# Shaping an antibody interface on a helix-hairpin-helix protein

The target is a helix-hairpin-helix DNA-binding motif class 1 domain-containing protein from Psychrosphaera haliotis, and the sequence used here may be just one domain of it. The site spans two helices and the loops beside them. The binder is an antibody Fv, made of heavy and light variable domains.

Target sequence: MKSSVQNTKLDVNAATAEQLVSIKGIGPSKAAAIIKYRNEIGGFTSIEELVEVKGIGQKALANLKLFLKV

Starting Fv: VH: EVQLVESGGALVQPGRSLRLSCAASGFTFSSSAMHWVRQAPGKGLEWVSGIGRKGTYQGYADSVKGRFTISRDNAKNSLYLQVNSLRAEDTALYYCVKVEVERRGGRRITFPFAYWGQGTLVTVSS VL: DIVMTQFPLSLPVTPGEPASISCRSSQSLRFSDGETSLDWYLQKPGQSPQLLIYLVSNRASGVPDRFSGSGSGTDFTLKISRVEAEDVGVYYCMQTLYGITFGQGTRLEIK

Computed backbone of the complex, before any changes:
């Protein structure tokens, strides 16, 4: 799946680990954690749910909201 | 009480298709991720596919990619697996499986295969 | 893709004796926070699988304390201190860090 990062946010429920690490603040560990969470929990129902991922707090969420959507 | 009841398994010839169903009750279906896990007769467990709570995330084992499609209908509390181009190696008991999440002391604990149905048998034989 | 390998594949035991089952992953399962998503399941004859141990060493609710898990990185062990007849069945390890993969199973039998 191709994504237009410049004009649309990445869908956190569909993004690959590779796409996630392209975002400032998401390294390989956070990308793996996001994917592990969505596999285990059944995806995100809101962007705010990202704080449930270990290593993502409210400060990180504020930045990630600029690049990610549900 | 969580209940998962699979159906749709049958004896079919290679190359044919089936639609497996799982009727869920006893929990808020739309709040849980679901999986299909299969077990060939006398063999071990193999994860087949998983689907997120809203159906927008889907994952597949390499052995079934392109042939199987997982879906859900949250209004009907139902999980589905469309199994196409069936092969002899797809012969298995197919389990519907529910994820469970608990929070303990502020920590989230996920049980990916918390509740299992009894399975529906697919036999692919010429 | 990660491979989960169990040893032994068949484990006959005398009731009252200990049992030990090994699980080895082809890649380290250590996550950046020190948590390891390695679980153990038991499938008793004629039944669906049930969770025994989660996150390497934590017993699931209702699981007797004769069951214990240990290990780190790539090598994991399930131990039963004194096997009882109700413990017969097939034991599977499973990881969720790199997709979802079960070990091939260890059949525990009473001899």

The first helix of the site carries Ser29 through Ile41, a loop runs from Gly42 to Thr45, and the next helix presents Glu49 and Glu52, with Lys54 just beyond. Target residues have no prefix, while binder residues take H: or L: for the heavy or light chain. Numbering is sequential along each chain and follows no antibody scheme.

All structures and binding outcomes here are computational predictions, with nothing measured. Each variant is built on, and compared with, the best design so far, called the working design.

## CDR-H2 and CDR-L1

The first variant, H:T56S, removes a methyl group in CDR-H2. The starting Fv has no reliably modelled position on the target, so H:Thr56 has no assignable partners. Predicted binding is essentially unchanged. The serine only grazes Asn13, probably too little to anchor the Fv, and the starting sequence remains the working design.

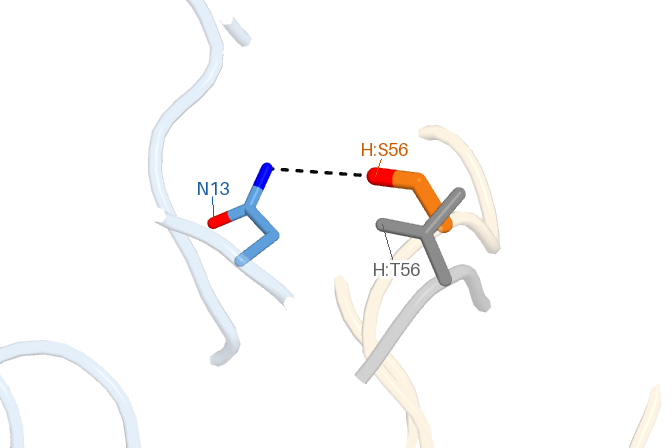
H:T56S is shown near Asn13, with the old side chain gray, the new one orange and target residues blue, as in all the close-ups. Here and below, any dashes link polar atoms that lie close in one sampled model; a bond that most other predictions lack is treated as absent in the text.

H:G52H/L:F31Y adds an imidazole ring to CDR-H2 and a hydroxyl to CDR-L1, again at positions with no defined contacts. This variant is predicted to bind far better and becomes the working design. H:His52 packs against Gly42 and Thr45 and hydrogen-bonds to Glu49, while L:Tyr31 lies on Ala32, Ala33 and Lys36. Histidine offers a surface and a polar group that glycine lacks, and small alanines leave room for an aromatic ring. Holding two separate patches may settle the Fv, although neither change can be credited alone.

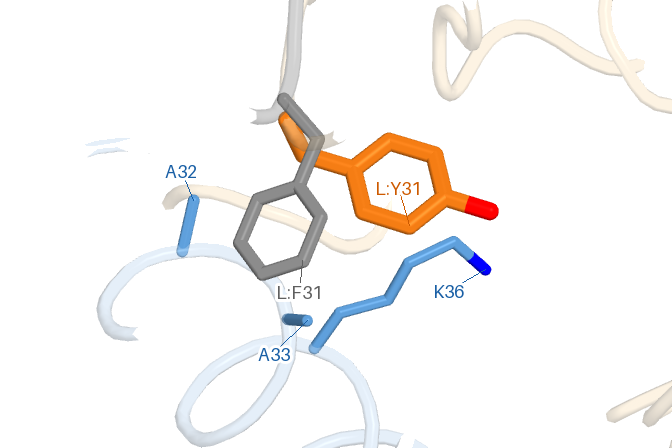
L:F31Y is shown with Ala32, Ala33 and Lys36, the old binder laid onto the new pose.

## The two helices and their flanking side chains

L:S37R/L:T96S alters two neighbours of the first helix. L:Ser37 rests against Lys36, and L:Thr96 in CDR-L3 packs on and hydrogen-bonds to Glu40, with a backbone hydrogen bond to Asn39. The pair is predicted to diminish binding sharply, and the model can no longer place the Fv with confidence. Arginine may crowd and repel Lys36, while serine gives up a methyl group that could support packing.

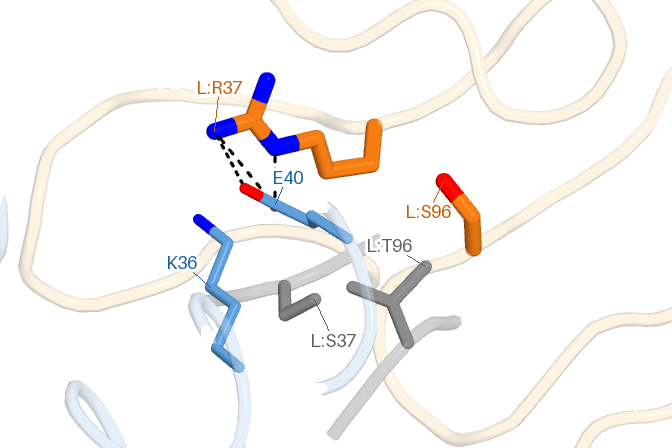
L:S37R/L:T96S is shown with Lys36 and Glu40.

In H:R108G/L:Y31F, the light-chain ring on Ala32, Ala33 and Lys36 returns to phenylalanine. The other change removes a CDR-H3 arginine that lies along Tyr37, Ile41 and Glu52 and forms a salt bridge with that glutamate. The result is a much poorer predicted binder. Glycine merely brushes Lys54, the phenylalanine sits on Pro28 and Ala32, and H:Arg103 also loses its salt bridge to Glu52. L:Ser37 gains a hydrogen bond to Glu40 and L:Leu97 reaches Ile35, but these seem a poor exchange for two charge pairs.

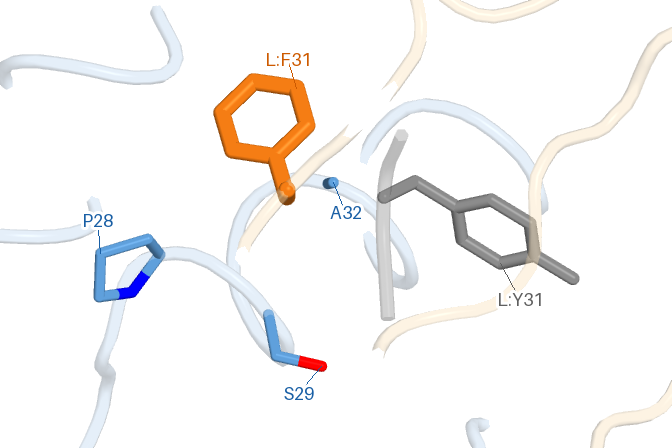
L:Y31F is shown with Pro28, Ser29 and Ala32, the old binder laid onto the new pose.

L:T96V/L:G99L makes CDR-L3 more hydrophobic, replacing the threonine bonded to Asn39 and Glu40 and a glycine at the fringe of Asn39. The modelled interface deteriorates. Valine packs on Lys36 and Glu40, and both new residues make backbone hydrogen bonds to Asn39, but the hydrogen bond to Glu40 is gone. Meanwhile L:Tyr31 slides toward Ala17 and Pro28, and H:Tyr57 meets Val70. Valine has threonine's shape without its hydroxyl, so leaving Glu40 short of a partner is a plausible cost.

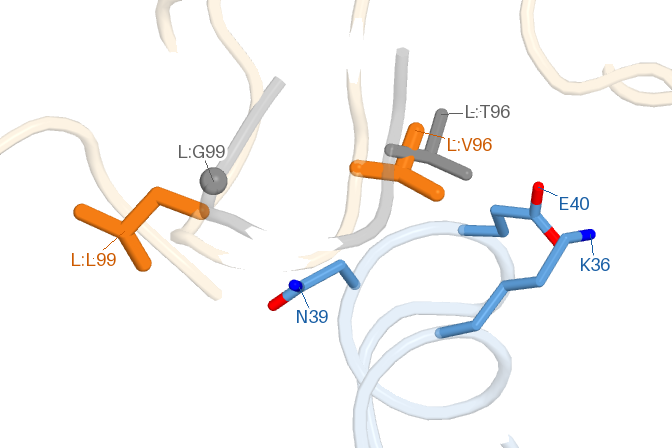
L:T96V/L:G99L is shown with Lys36, Asn39 and Glu40.

H:H52L/H:R108I puts aliphatic side chains in place of the histidine on Gly42, Thr45 and Glu49 and the arginine on Tyr37, Ile41 and Glu52. Predicted binding falls steeply, and no dependable pose emerges. Leucine and isoleucine can pack, but neither side chain can bond to a carboxylate, which suggests that bulk alone is not enough beside these glutamates.

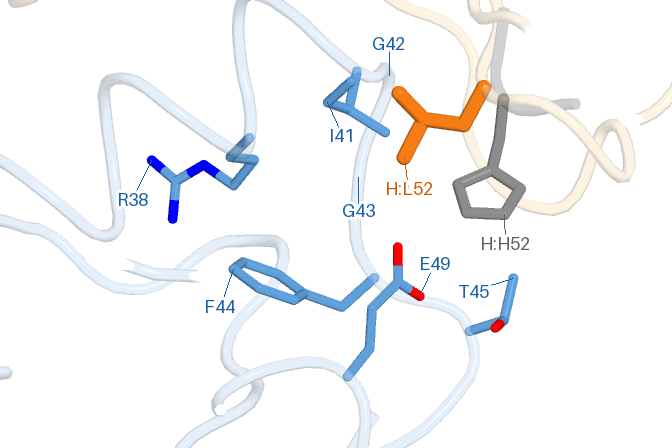
H:H52L is shown with Arg38, Ile41 through Thr45 and Glu49, the variant laid onto the earlier design's pose.

H:R108D, on its own, reverses the charge of the residue that spans Tyr37, Ile41 and Glu52. The variant is predicted to bind far worse, with its placement uncertain. This single change shows how sensitive the position is. Aspartate is probably too short to reproduce the packing, and it offers a negative charge where Glu52 had a positive partner.

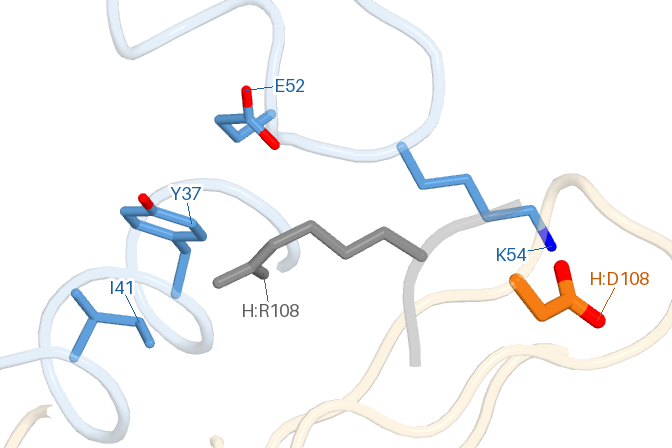
H:R108D is shown with Tyr37, Ile41, Glu52 and Lys54, the variant laid onto the earlier design's pose.

## The loop between the helices

H:Y57N exchanges a CDR-H2 ring that packs on Asn13, Gly42 and Gly43 for a small amide. The change is predicted to boost binding and is carried into the working design. Asparagine hydrogen-bonds to the backbone of Phe44 and packs on Thr45, and neighbouring H:Gln58 gains a backbone-to-backbone hydrogen bond with Gly42. A glycine-rich loop leaves its main chain accessible, and the smaller residue probably lets CDR-H2 pair with it more closely.

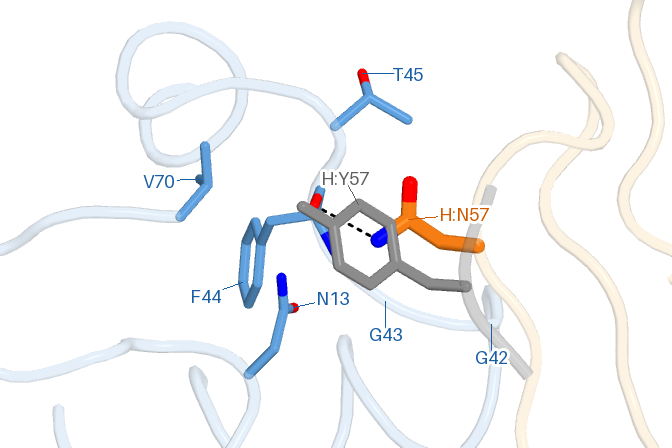
H:Y57N is shown with Asn13, Gly42 through Thr45 and Val70.

## The light chain along the first helix

L:T96Q/L:I100V lengthens the residue bonded to Asn39 and Glu40 and shortens an isoleucine that packs on Asn39. The modelled interface deteriorates badly, leaving no trustworthy pose. Glutamine can form hydrogen bonds, but its reach may be excessive here, and valine offers Asn39 less surface. Either change could be responsible.

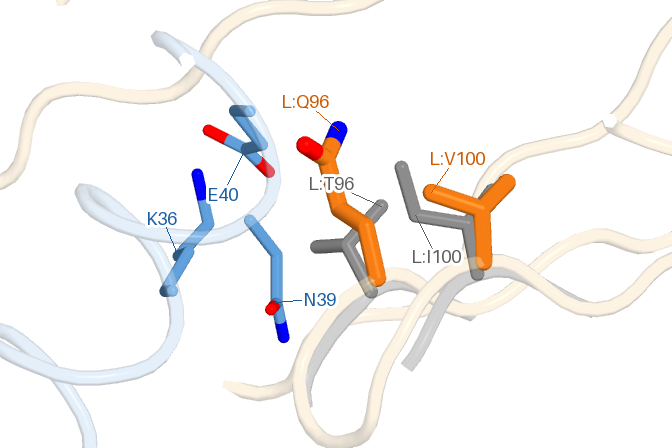
L:T96Q/L:I100V is shown with Lys36, Asn39 and Glu40, the variant laid onto the earlier design's pose.

L:S32E/L:L55I changes a serine lying on Pro28 and Ser29, along with a CDR-L2 leucine that makes no lasting target contact. Predicted binding stays about level, so the working design is retained. Glutamate still touches Pro28, L:Tyr31 picks up Ser29, and isoleucine stays clear of the target. This edge of the interface appears to have some room for variation.

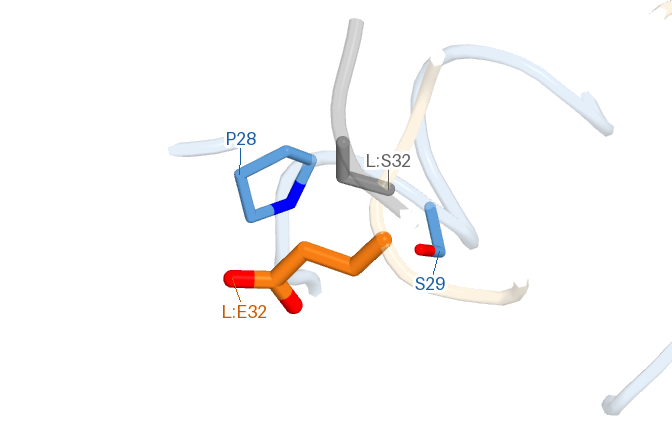
L:S32E is shown with Pro28 and Ser29.

H:P112S/L:Y31T replaces a CDR-H3 proline packed on Glu40 and the tyrosine, which in the current working design covers Ala17, Pro28 and Ala32. This is a far poorer predicted binder, for which the model finds no convincing arrangement. Threonine cannot cover as much surface as a ring, and losing proline may loosen CDR-H3, though the two effects cannot be separated.

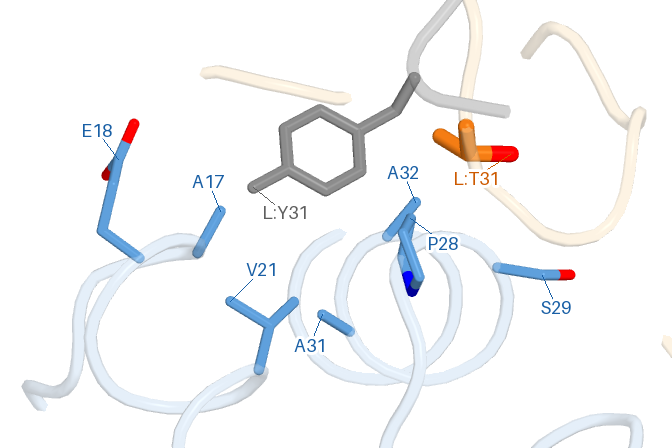
L:Y31T is shown with Ala17, Glu18, Val21, Pro28, Ser29, Ala31 and Ala32, the variant laid onto the earlier design's pose.

## The rim of the interface

L:L55R/L:Y98L involves the CDR-L2 leucine, which has no regular partner on the target, and a CDR-L3 tyrosine that only skims Asn39. The variant is predicted to bind much worse. The new residues engage the target as little as the old ones, yet H:Gln58 loses its backbone bond to Gly42. Local contacts do not explain so large a loss, and an indirect effect on loop shape is possible.

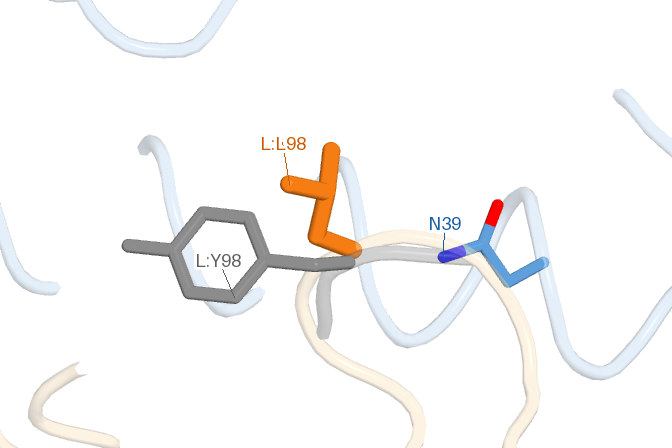
L:Y98L is shown with Asn39.

H:R53Y/L:T36N changes one residue in CDR-H2 and one in CDR-L1, neither in steady contact with the target. The modelled interface improves, and both changes join the working design. The tyrosine only just reaches Glu49, and the asparagine has no consistent partner. Elsewhere, H:His52 now packs on Ile41 and makes a backbone-to-backbone hydrogen bond with it, while L:Thr96 gains a hydrogen bond to Lys36. The benefit may come from seating these existing residues better, but it cannot be assigned to either change.

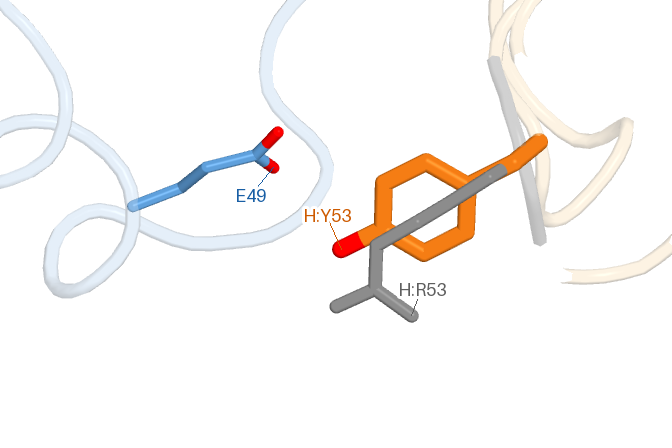
H:R53Y is shown with Glu49.

## CDR-H3 near Glu52

H:R108D/L:R30V reverses the charge of the arginine that now packs on Tyr37 and Glu52 and forms a salt bridge with the latter. It also replaces a CDR-L1 arginine with no stable contact. The combination is predicted to diminish binding greatly. Aspartate lies against Lys54, and valine lightly touches Ala32. Proximity to lysine apparently does not make up for leaving Tyr37 and Glu52, in keeping with the result for H:R108D alone.

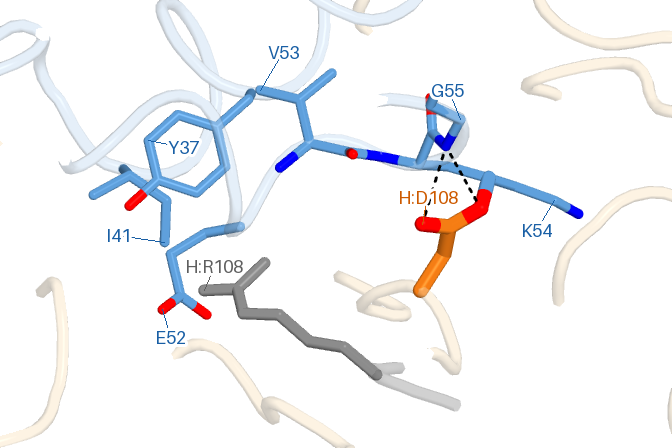
H:R108D is shown with Tyr37, Ile41 and Glu52 through Gly55.

H:R104E/H:R108D puts two acids into CDR-H3, replacing an arginine without a steady partner and the one on Tyr37 and Glu52. The variant is predicted to bind far worse. Glutamate makes no sustained contact, while aspartate sits close to Glu52. A salt bridge has become a pairing of like charges, which probably contributes to the loss.

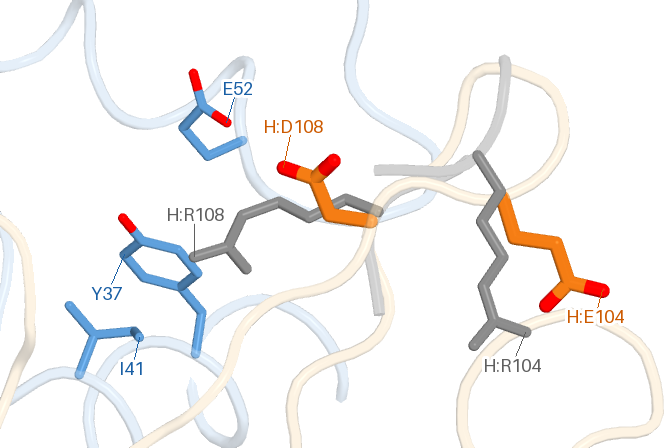
H:R104E/H:R108D is shown with Tyr37, Ile41 and Glu52.

## The assembled interface

The best design overall is H:G52H/H:R53Y/H:Y57N/L:F31Y/L:T36N. It is predicted to bind far better than the starting Fv, and its interface is modelled with confidence.

Final Fv: VH: EVQLVESGGALVQPGRSLRLSCAASGFTFSSSAMHWVRQAPGKGLEWVSGIHYKGTNQGYADSVKGRFTISRDNAKNSLYLQVNSLRAEDTALYYCVKVEVERRGGRRITFPFAYWGQGTLVTVSS VL: DIVMTQFPLSLPVTPGEPASISCRSSQSLRYSDGENSLDWYLQKPGQSPQLLIYLVSNRASGVPDRFSGSGSGTDFTLKISRVEAEDVGVYYCMQTLYGITFGQGTRLEIK

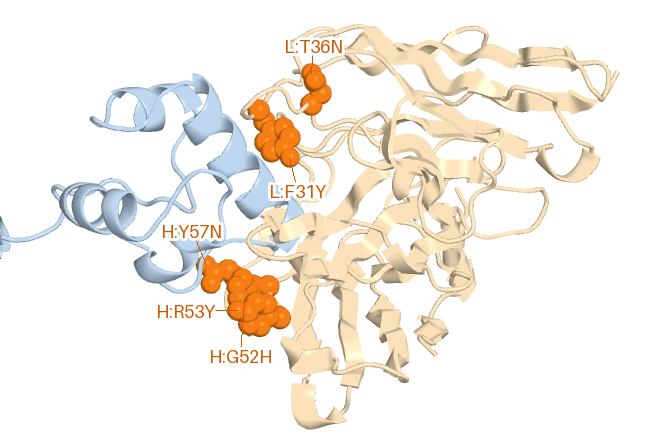
The whole final complex is shown with the target pale blue, the binder pale orange and side chains that differ from the start as orange spheres.

## What this target asks of a binder

At Glu52, the predictions favor long, positive side chains. H:Arg103 and H:Arg108 both form salt bridges there, and H:Arg108 also packs on Tyr37. Nearby Lys54 pairs with L:Glu35, although H:Arg107 brings a like charge close to it.

Along Ile41 to Thr45, the predictions favor compact polar residues and main-chain pairing. H:His52 links Ile41, Thr45 and Glu49, H:Asn57 bonds to the Phe44 backbone, and H:Gln58 pairs with Gly42.

On the first helix, the favored arrangement places the ring of L:Tyr31 over Ala32, Ala33 and Lys36, with small hydroxyl-bearing residues beside the charges. L:Ser37 bonds to Lys36, and L:Thr96 to Lys36, Asn39 and Glu40. H:His35, H:Thr110 and H:Pro112 further enclose Glu40, while L:Ile100 packs on Asn39.

Above all, the predictions argue against an acid at H:108. With less certainty, since the changes came in pairs, they disfavor glycine or isoleucine there, leucine at H:52, arginine at L:37, and replacing L:Tyr31, L:Thr96 or H:Pro112. Residues with little direct contact also deserve care, because changing them can move predicted binding in either direction.